Researcher: The target is a helix-turn-helix protein from Gammaproteobacteria, possibly just one domain of it.

Its sequence is: MPTLRPIKPTERSAQREHLEQALANGDVTIGQAIKTIRRDWMGIPQKRMAEIAGISVGTLSSIERDSGNVTVANINRVLRVFGGYLNIRLK

The starting design is a 63-residue minibinder: PTDREYFNMLMEQLRGQDVDLSDFVDAAYAFIKKNLGDVLSEDEIDDLTYQFKDWYIDWKLAQ

Folding the sequences together gives this model.
């Protein structure tokens, strides 16, 4: 059910920078960022994304909602689908 | 060649590489533009890139 069009590769750099800035400013949570990448950028349903990441749909939903028992390991499983990973930022 | 045959050609070029989904989409766009850019519109290139992405996901889940 492709209701969203993935962003073009030529647009990804600007969208990535904007998202990274929003994360750094605290305007967007990790869960919201994951949802934006999955739904708005890549157009992948939660079920397919969860299957690729090797987690349950419930776990992915919890990660995207910033709710429940969200682990660093599961966040990294999701991010690795897109070549991402969790890091810490020190000023 | 058919769209599927072009997809298979790209998959062969990527064989043995650890390619995440974002890298695959970028590679697919570049491959399609290079091989079909003179006969496809930008919208058609985007649509085919989207199709390659779905086929790639299917391939990964079948491994």
């Amino acid at each position: 059910m492709p209701t969203l069009r993935p962003i073009k590769p030529t647009e990804r750099s600007a969208q990535r920078e904007h998202l990274e800035q929003a994360l750094a400013n605290g305007d967007v949570t990790i869960g919201q960022a994951i949802k934006t990448i999955r739904r708005d950028w890549m157009g992948i349903p939660q079920k397919r994304m969860a299957e690729i990441a090797g987690i349950s749909v419930g776990t992915l939903s919890s990660i995207e909602r910033d709710s429940g028992n969200v682990t660093v390991a599961n966040i990294n499983r999701v991010l690795r689908v897109f070549g991402g990973y969790l890091n810490i930022r020190l000023k | 060649p058919t769209d599927r045959e072009y997809f298979n050609m790209l998959m062969e070029q990527l064989r043995g590489q650890d390619v995440d989904l974002s890298d695959f989409v970028d590679a697919a766009y570049a491959f399609i533009k290079k091989n079909l850019g003179d006969v496809l519109s930008e919208d058609e290139i985007d649509d085919l890139t989207y199709q390659f992405k779905d086929w790639y996901i299917d391939w990964k889940l079948a491994q």

Where is the site?

Modeller: It spans the target's R5 to T10 and R12, hydrophobic residues including M42, I44, I52, V81 and F82, and the charged R48 and E51. The binder faces it mainly with helices 2 and 3. Every structure and outcome here is a computed estimate, not a measurement.

Researcher: Do V25I and K53M improve the fit to the target?

Modeller: Yes, predicted binding improves greatly, and both are kept. On binder helix 2, I25 retains valine's contact with target M42 and also reaches P9. On helix 3, M53 trades lysine's hydrogen bond to the target's M42 backbone for packing against I44. Extra hydrophobic contact plausibly helps, though neither substitution can be credited alone.

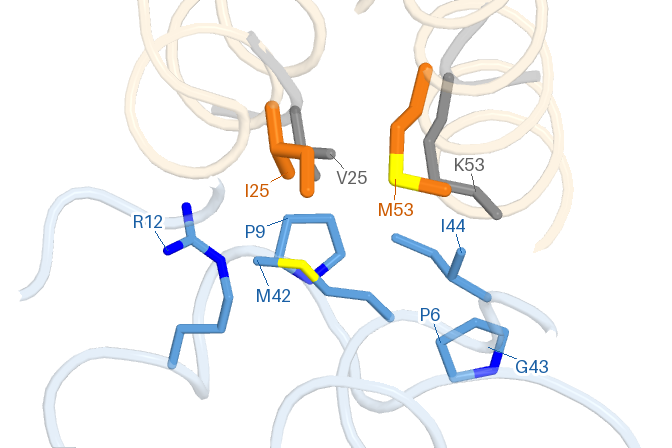
V25I and K53M near target P9, M42 and I44, with old side chains gray, new ones orange and target residues blue. The close-ups each come from a single predicted structure, whose polar contacts are dashed; the text follows the consensus of the predictions, so the two can differ.

Researcher: What would you expect M53A with L61V to do to binding?

Modeller: Probably weaken it severely. In the best design so far, M53 rests against target I44, and L61, further along helix 3, against target E51 and I52. Shorter side chains may not reach them, but this mutant has no reliable modelled placement.

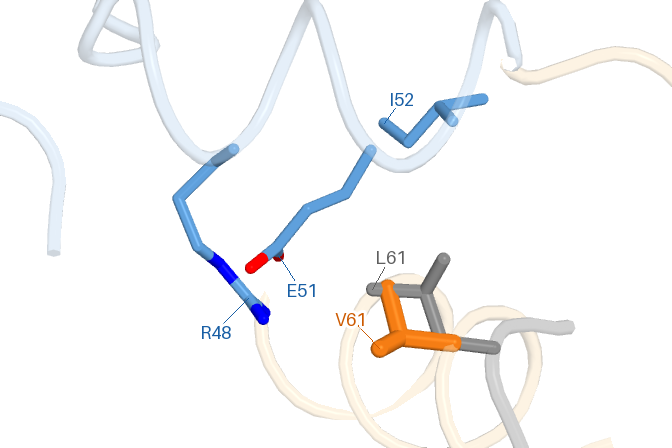
L61V with target R48, E51 and I52.

Researcher: Does the D3Y, S22N mutant show enhanced affinity over the best design so far?

Modeller: Yes, predicted affinity is enhanced, and both carry forward. On helix 2, N22 keeps serine's hydrogen bond to the target's F82 backbone and bonds to target R12 through its side chain, where serine used backbone. The amide may suit this polar spot, although binder I25 loses target P9. Position 3, on helix 1, makes no lasting contact either way.

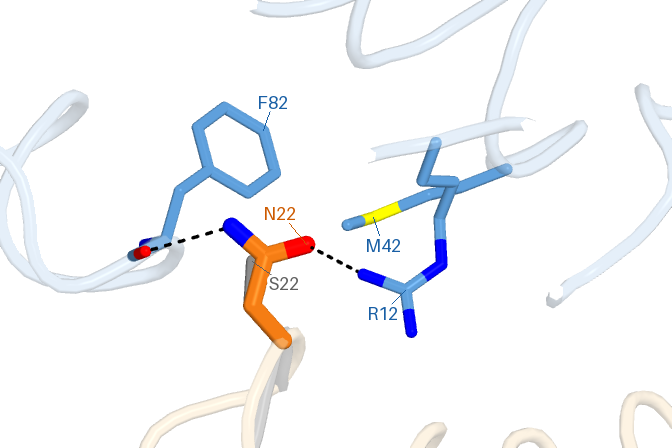
S22N with target R12, M42 and F82.

Researcher: Do D47M, M53V and L61A improve complementarity?

Modeller: No, predicted binding worsens sharply. These helix 3 substitutions remove the charge paired with target R5 and shorten the side chains covering target I44, E51 and I52. The modelled complex is too uncertain to show which loss matters.

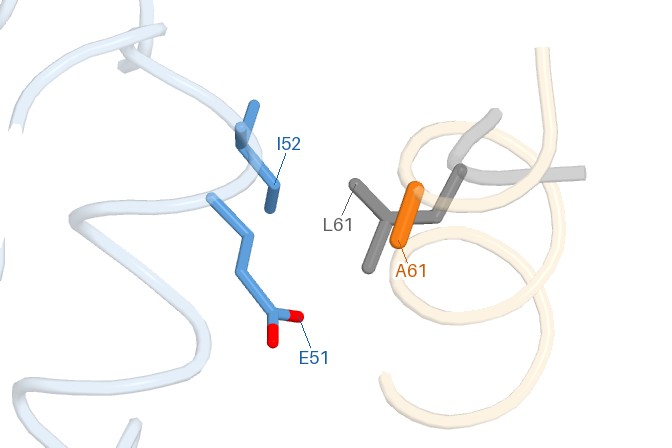
L61A with target E51 and I52.

Researcher: What should N8D, E42Q and D54E do to binding strength?

Modeller: Strengthen it, by prediction, so all three stay. On helix 3, E54 preserves aspartate's salt bridge to target R48 and adds a backbone hydrogen bond with it, perhaps helped by its greater length. Binder Q42 newly grazes target T10, while position 8 has no stable contact before or after.

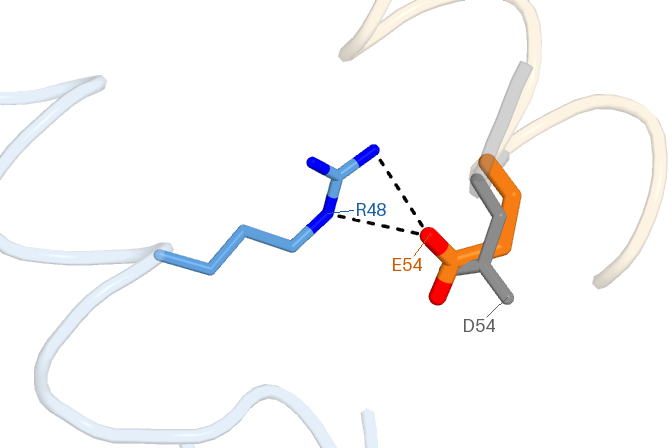
D54E with target R48.

Researcher: Is affinity enhanced in the N22Q, D26L mutant?

Modeller: No, computed affinity is much diminished. On helix 2, Q22 still engages target F82 but loses the hydrogen bonds to R12. Binder L26 meets target P9 instead of forming a salt bridge with R12. Other packing disappears too, but abandoning that arginine seems the likeliest cause.

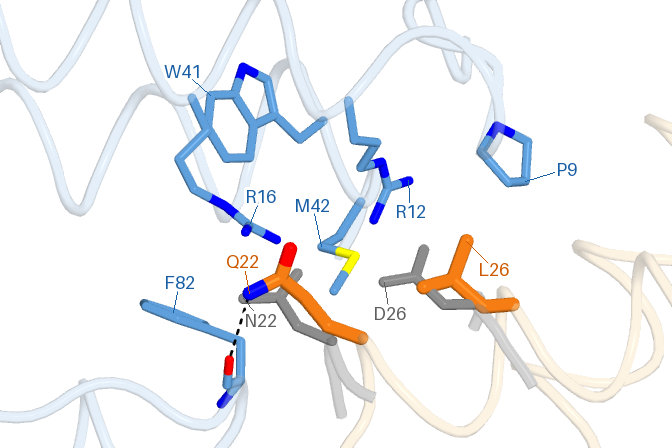
N22Q and D26L with target P9, R12 and F82.

Researcher: Do I25L, D46N and E54T make a better interface?

Modeller: No, predicted binding is far worse. Binder L25 still contacts target R12 and M42, and binder N46 keeps target P9 while adding K8. Short, neutral T54 loses both bonds to target R48. That is the visible loss, but the other substitutions could also hurt.

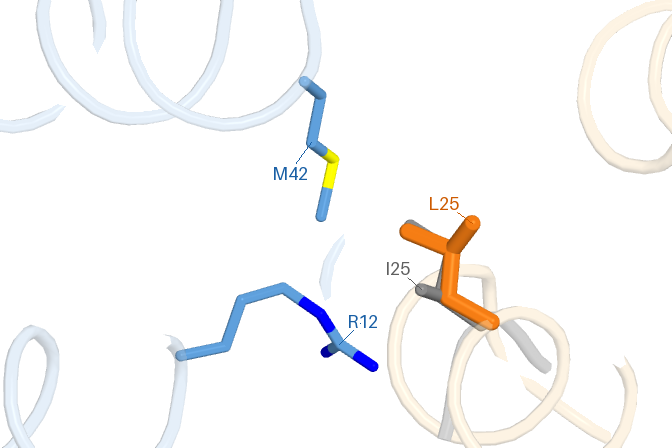
I25L with target R12 and M42.

Researcher: What do you expect from Y29Q with D43W?

Modeller: Much weaker predicted binding. The Y29 ring on helix 2 lies against target P9 and T10, and D43 on helix 3 pairs with target K8. Neither replacement holds a contact, so lost ring packing and lost charge pairing may both count.

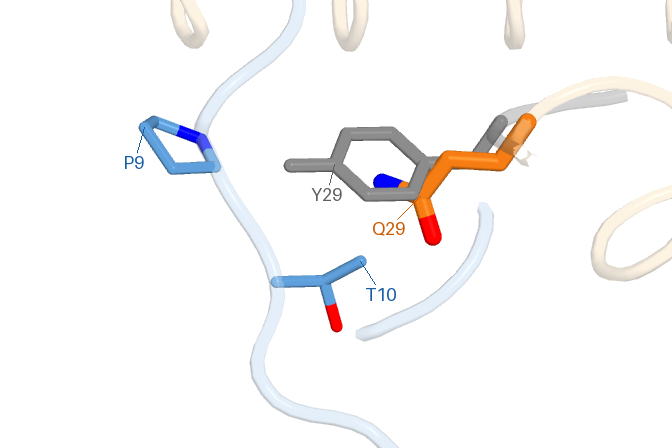
Y29Q with target P9 and T10.

Researcher: Does I25L alone enhance affinity?

Modeller: No, predicted affinity falls steeply. Both isomers touch target R12 and M42, so the contacts do not explain it; isoleucine's branching near the backbone may fit better. This substitution could therefore account for much of the earlier I25L, D46N, E54T result.

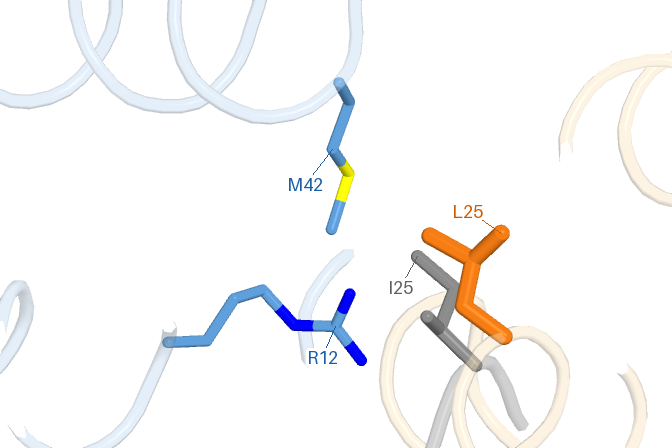
I25L with target R12 and M42.

Researcher: Do Q42G and E54T improve the fit?

Modeller: No, modelled binding worsens greatly. Binder T54 only brushes target R48, where glutamate makes two bonds, and binder I57 loses that arginine too. Glycine gives up a faint touch on target T10 and may also loosen helix 3.

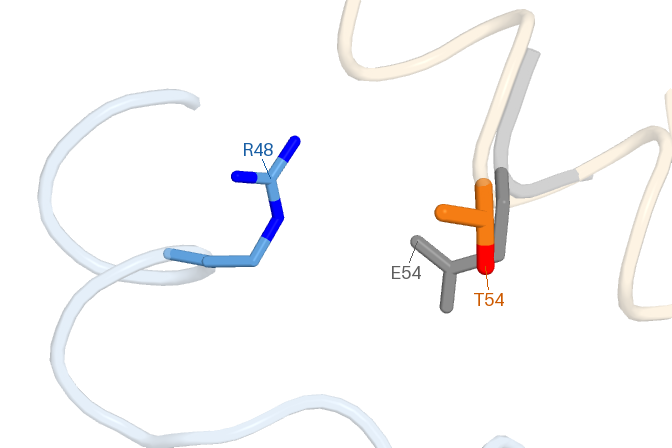
E54T with target R48.

Researcher: How would D20M, N22Y and T49G affect binding?

Modeller: They are expected to weaken it greatly. In the best design so far, loop residue D20 lies against target F82 and G83, N22 bonds to target R12 and F82, and T49 on helix 3 touches target P9. Bulkier residues might crowd the first two spots and glycine vacate the third, but no dependable arrangement emerges to confirm that.

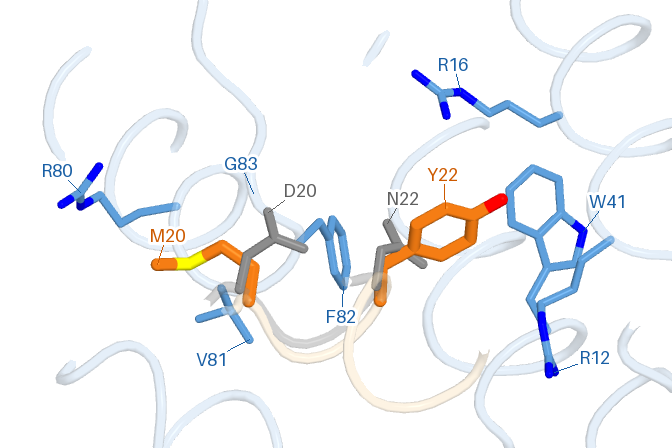
N22Y and D20M with target R12, F82 and G83.

Researcher: Does K60L raise affinity over the best design so far?

Modeller: Yes, predicted affinity rises, and it is kept. Near the end of helix 3, lysine has no regular partner, whereas leucine grazes target I52. A nonpolar residue may suit this edge, though so light a contact is only a partial explanation.

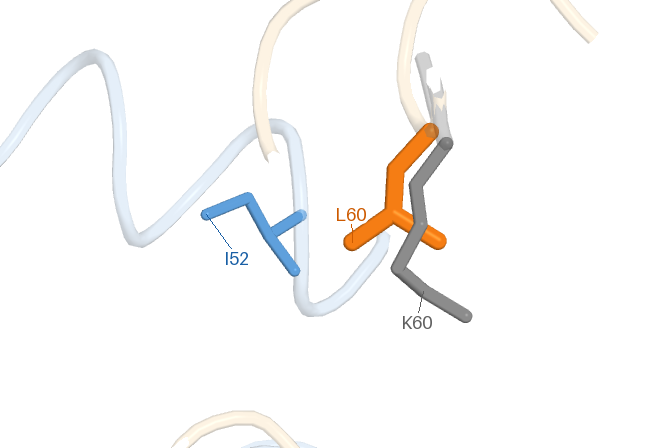
K60L with target I52.

Researcher: Does L60E improve complementarity there?

Modeller: No, predicted binding worsens. Glutamate loses the light touch on target I52. With both lysine and glutamate trailing leucine, the preference seems to be for nonpolar character over either charge.

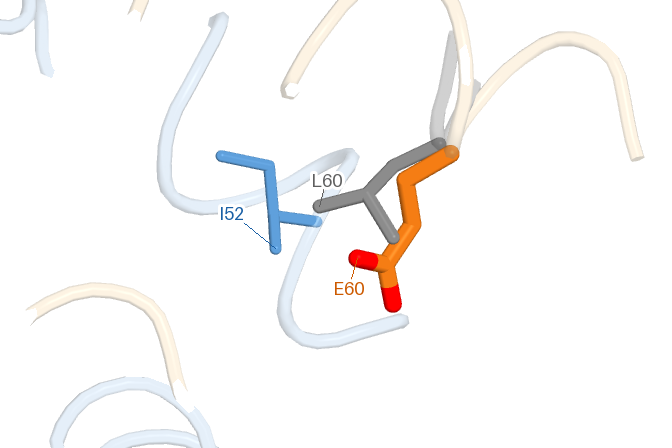
L60E with target I52.

Researcher: What would D26E with D43F do?

Modeller: Weaken predicted binding considerably. Binder E26 forms its salt bridge with target R16 instead of R12, and binder N22 loses its backbone hydrogen bond to R12. Binder F43 leans on target R5, which aspartate only skims. Keeping the charge at position 26 may not suffice when extra length redirects it.

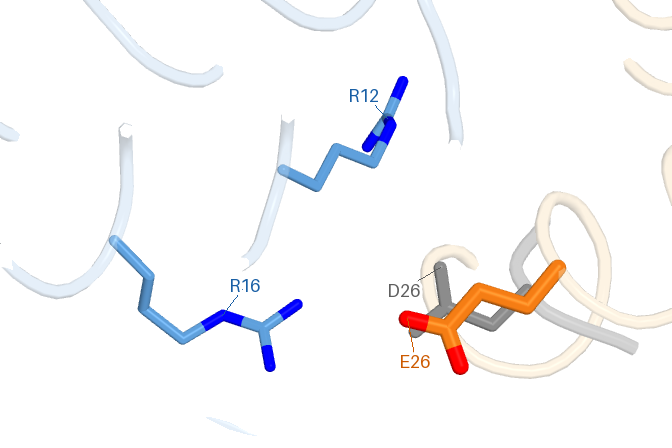
D26E with target R12 and R16.

Researcher: Does the Y29W, D46A mutant have enhanced affinity?

Modeller: No, expected affinity is greatly diminished. Tryptophan covers target P9 and T10 as tyrosine does, while binder position 46 shifts from target P9 to K8. Binder T49 also loses P9, and backbone hydrogen bonds to target R12 and R48 vanish, suggesting a wider shift in the fit.

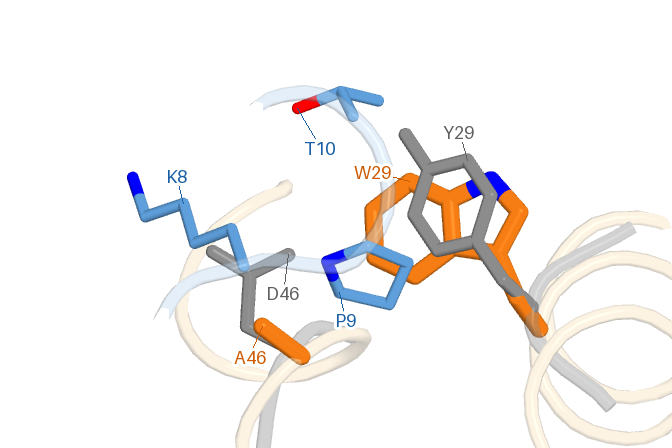
Y29W and D46A with target K8, P9 and T10.

Researcher: Do Y50E, E54A and I57N improve the interface?

Modeller: No, predicted binding is far worse, with no trustworthy placement. On helix 3, Y50 nestles against target P6 and P9 and hydrogen-bonds to the backbones of target I7 and W41. Binder E54 pairs with target R48, and binder I57 covers target I44, R48 and I52. Losing a ring, a salt bridge and a hydrophobic side chain together presumably removes too much.

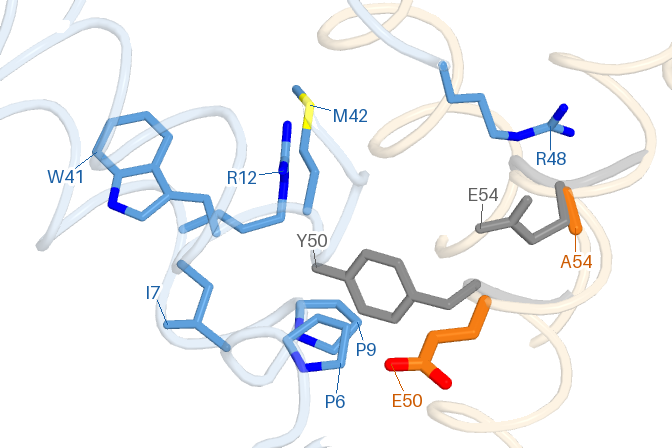
Y50E and E54A, laid onto the earlier design's pose, with target P6, I7, P9, W41 and R48.

Researcher: What do you expect of I57M with L61A?

Modeller: Much weaker computed binding. Binder M57 keeps isoleucine's partners, but A61 retains only target E51 and loses I52. Although binder Y50 gains target L4, several contacts with target P9 and T10 disappear. Every mutant shortening L61 fares badly, but none changes it alone.

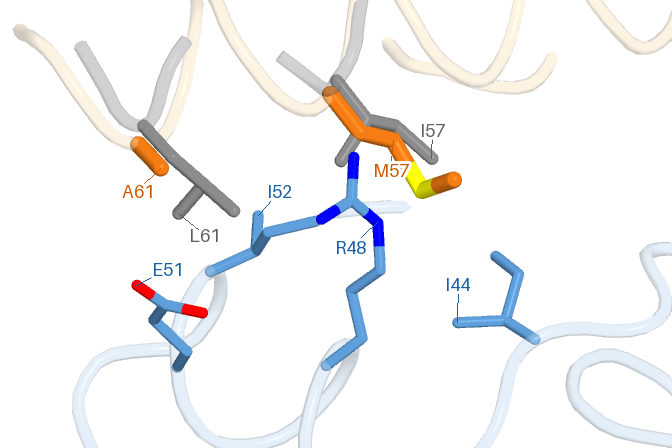
I57M and L61A with target I44, R48, E51 and I52.

Researcher: Which design is best overall?

Modeller: The one carrying D3Y, N8D, S22N, V25I, E42Q, K53M, D54E and K60L. Its interface is confidently modelled, and its predicted binding is far better than the starting design's.

Its sequence is: PTYREYFDMLMEQLRGQDVDLNDFIDAAYAFIKKNLGDVLSQDEIDDLTYQFMEWYIDWLLAQ

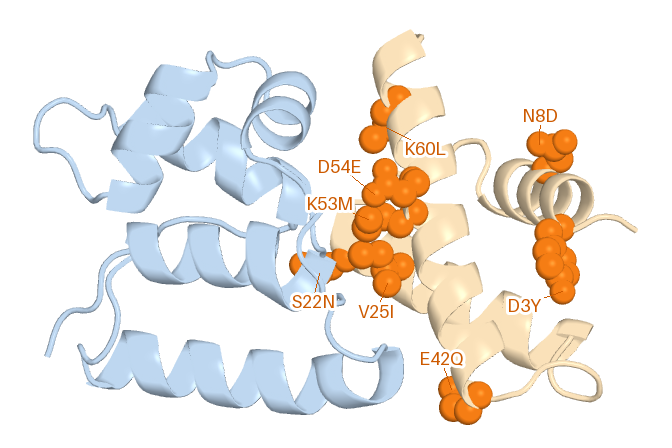
The whole final complex, with the target pale blue, the binder pale orange and side chains that differ from the start as orange spheres.

Researcher: What does this target want from a binder?

Modeller: The predictions favor hydrophobic packing flanked by well-placed polar groups. Binder L21, I25, M53, I57 and L61 cover the target's V81, M42, I44 and I52, with leucine preferred at binder position 60. Binder tyrosines 29 and 50 pack around target P9. Target R12 is met by binder N22 and D26, target R48 by binder E54 and D58, and target R5 by binder D47.

Single substitutions argue against leucine at binder position 25 and a charge at 60. Combined ones suggest, less specifically, avoiding shorter side chains at 53, 54 and 61, loss of either tyrosine, and changes that pull 22 or 26 away from target R12.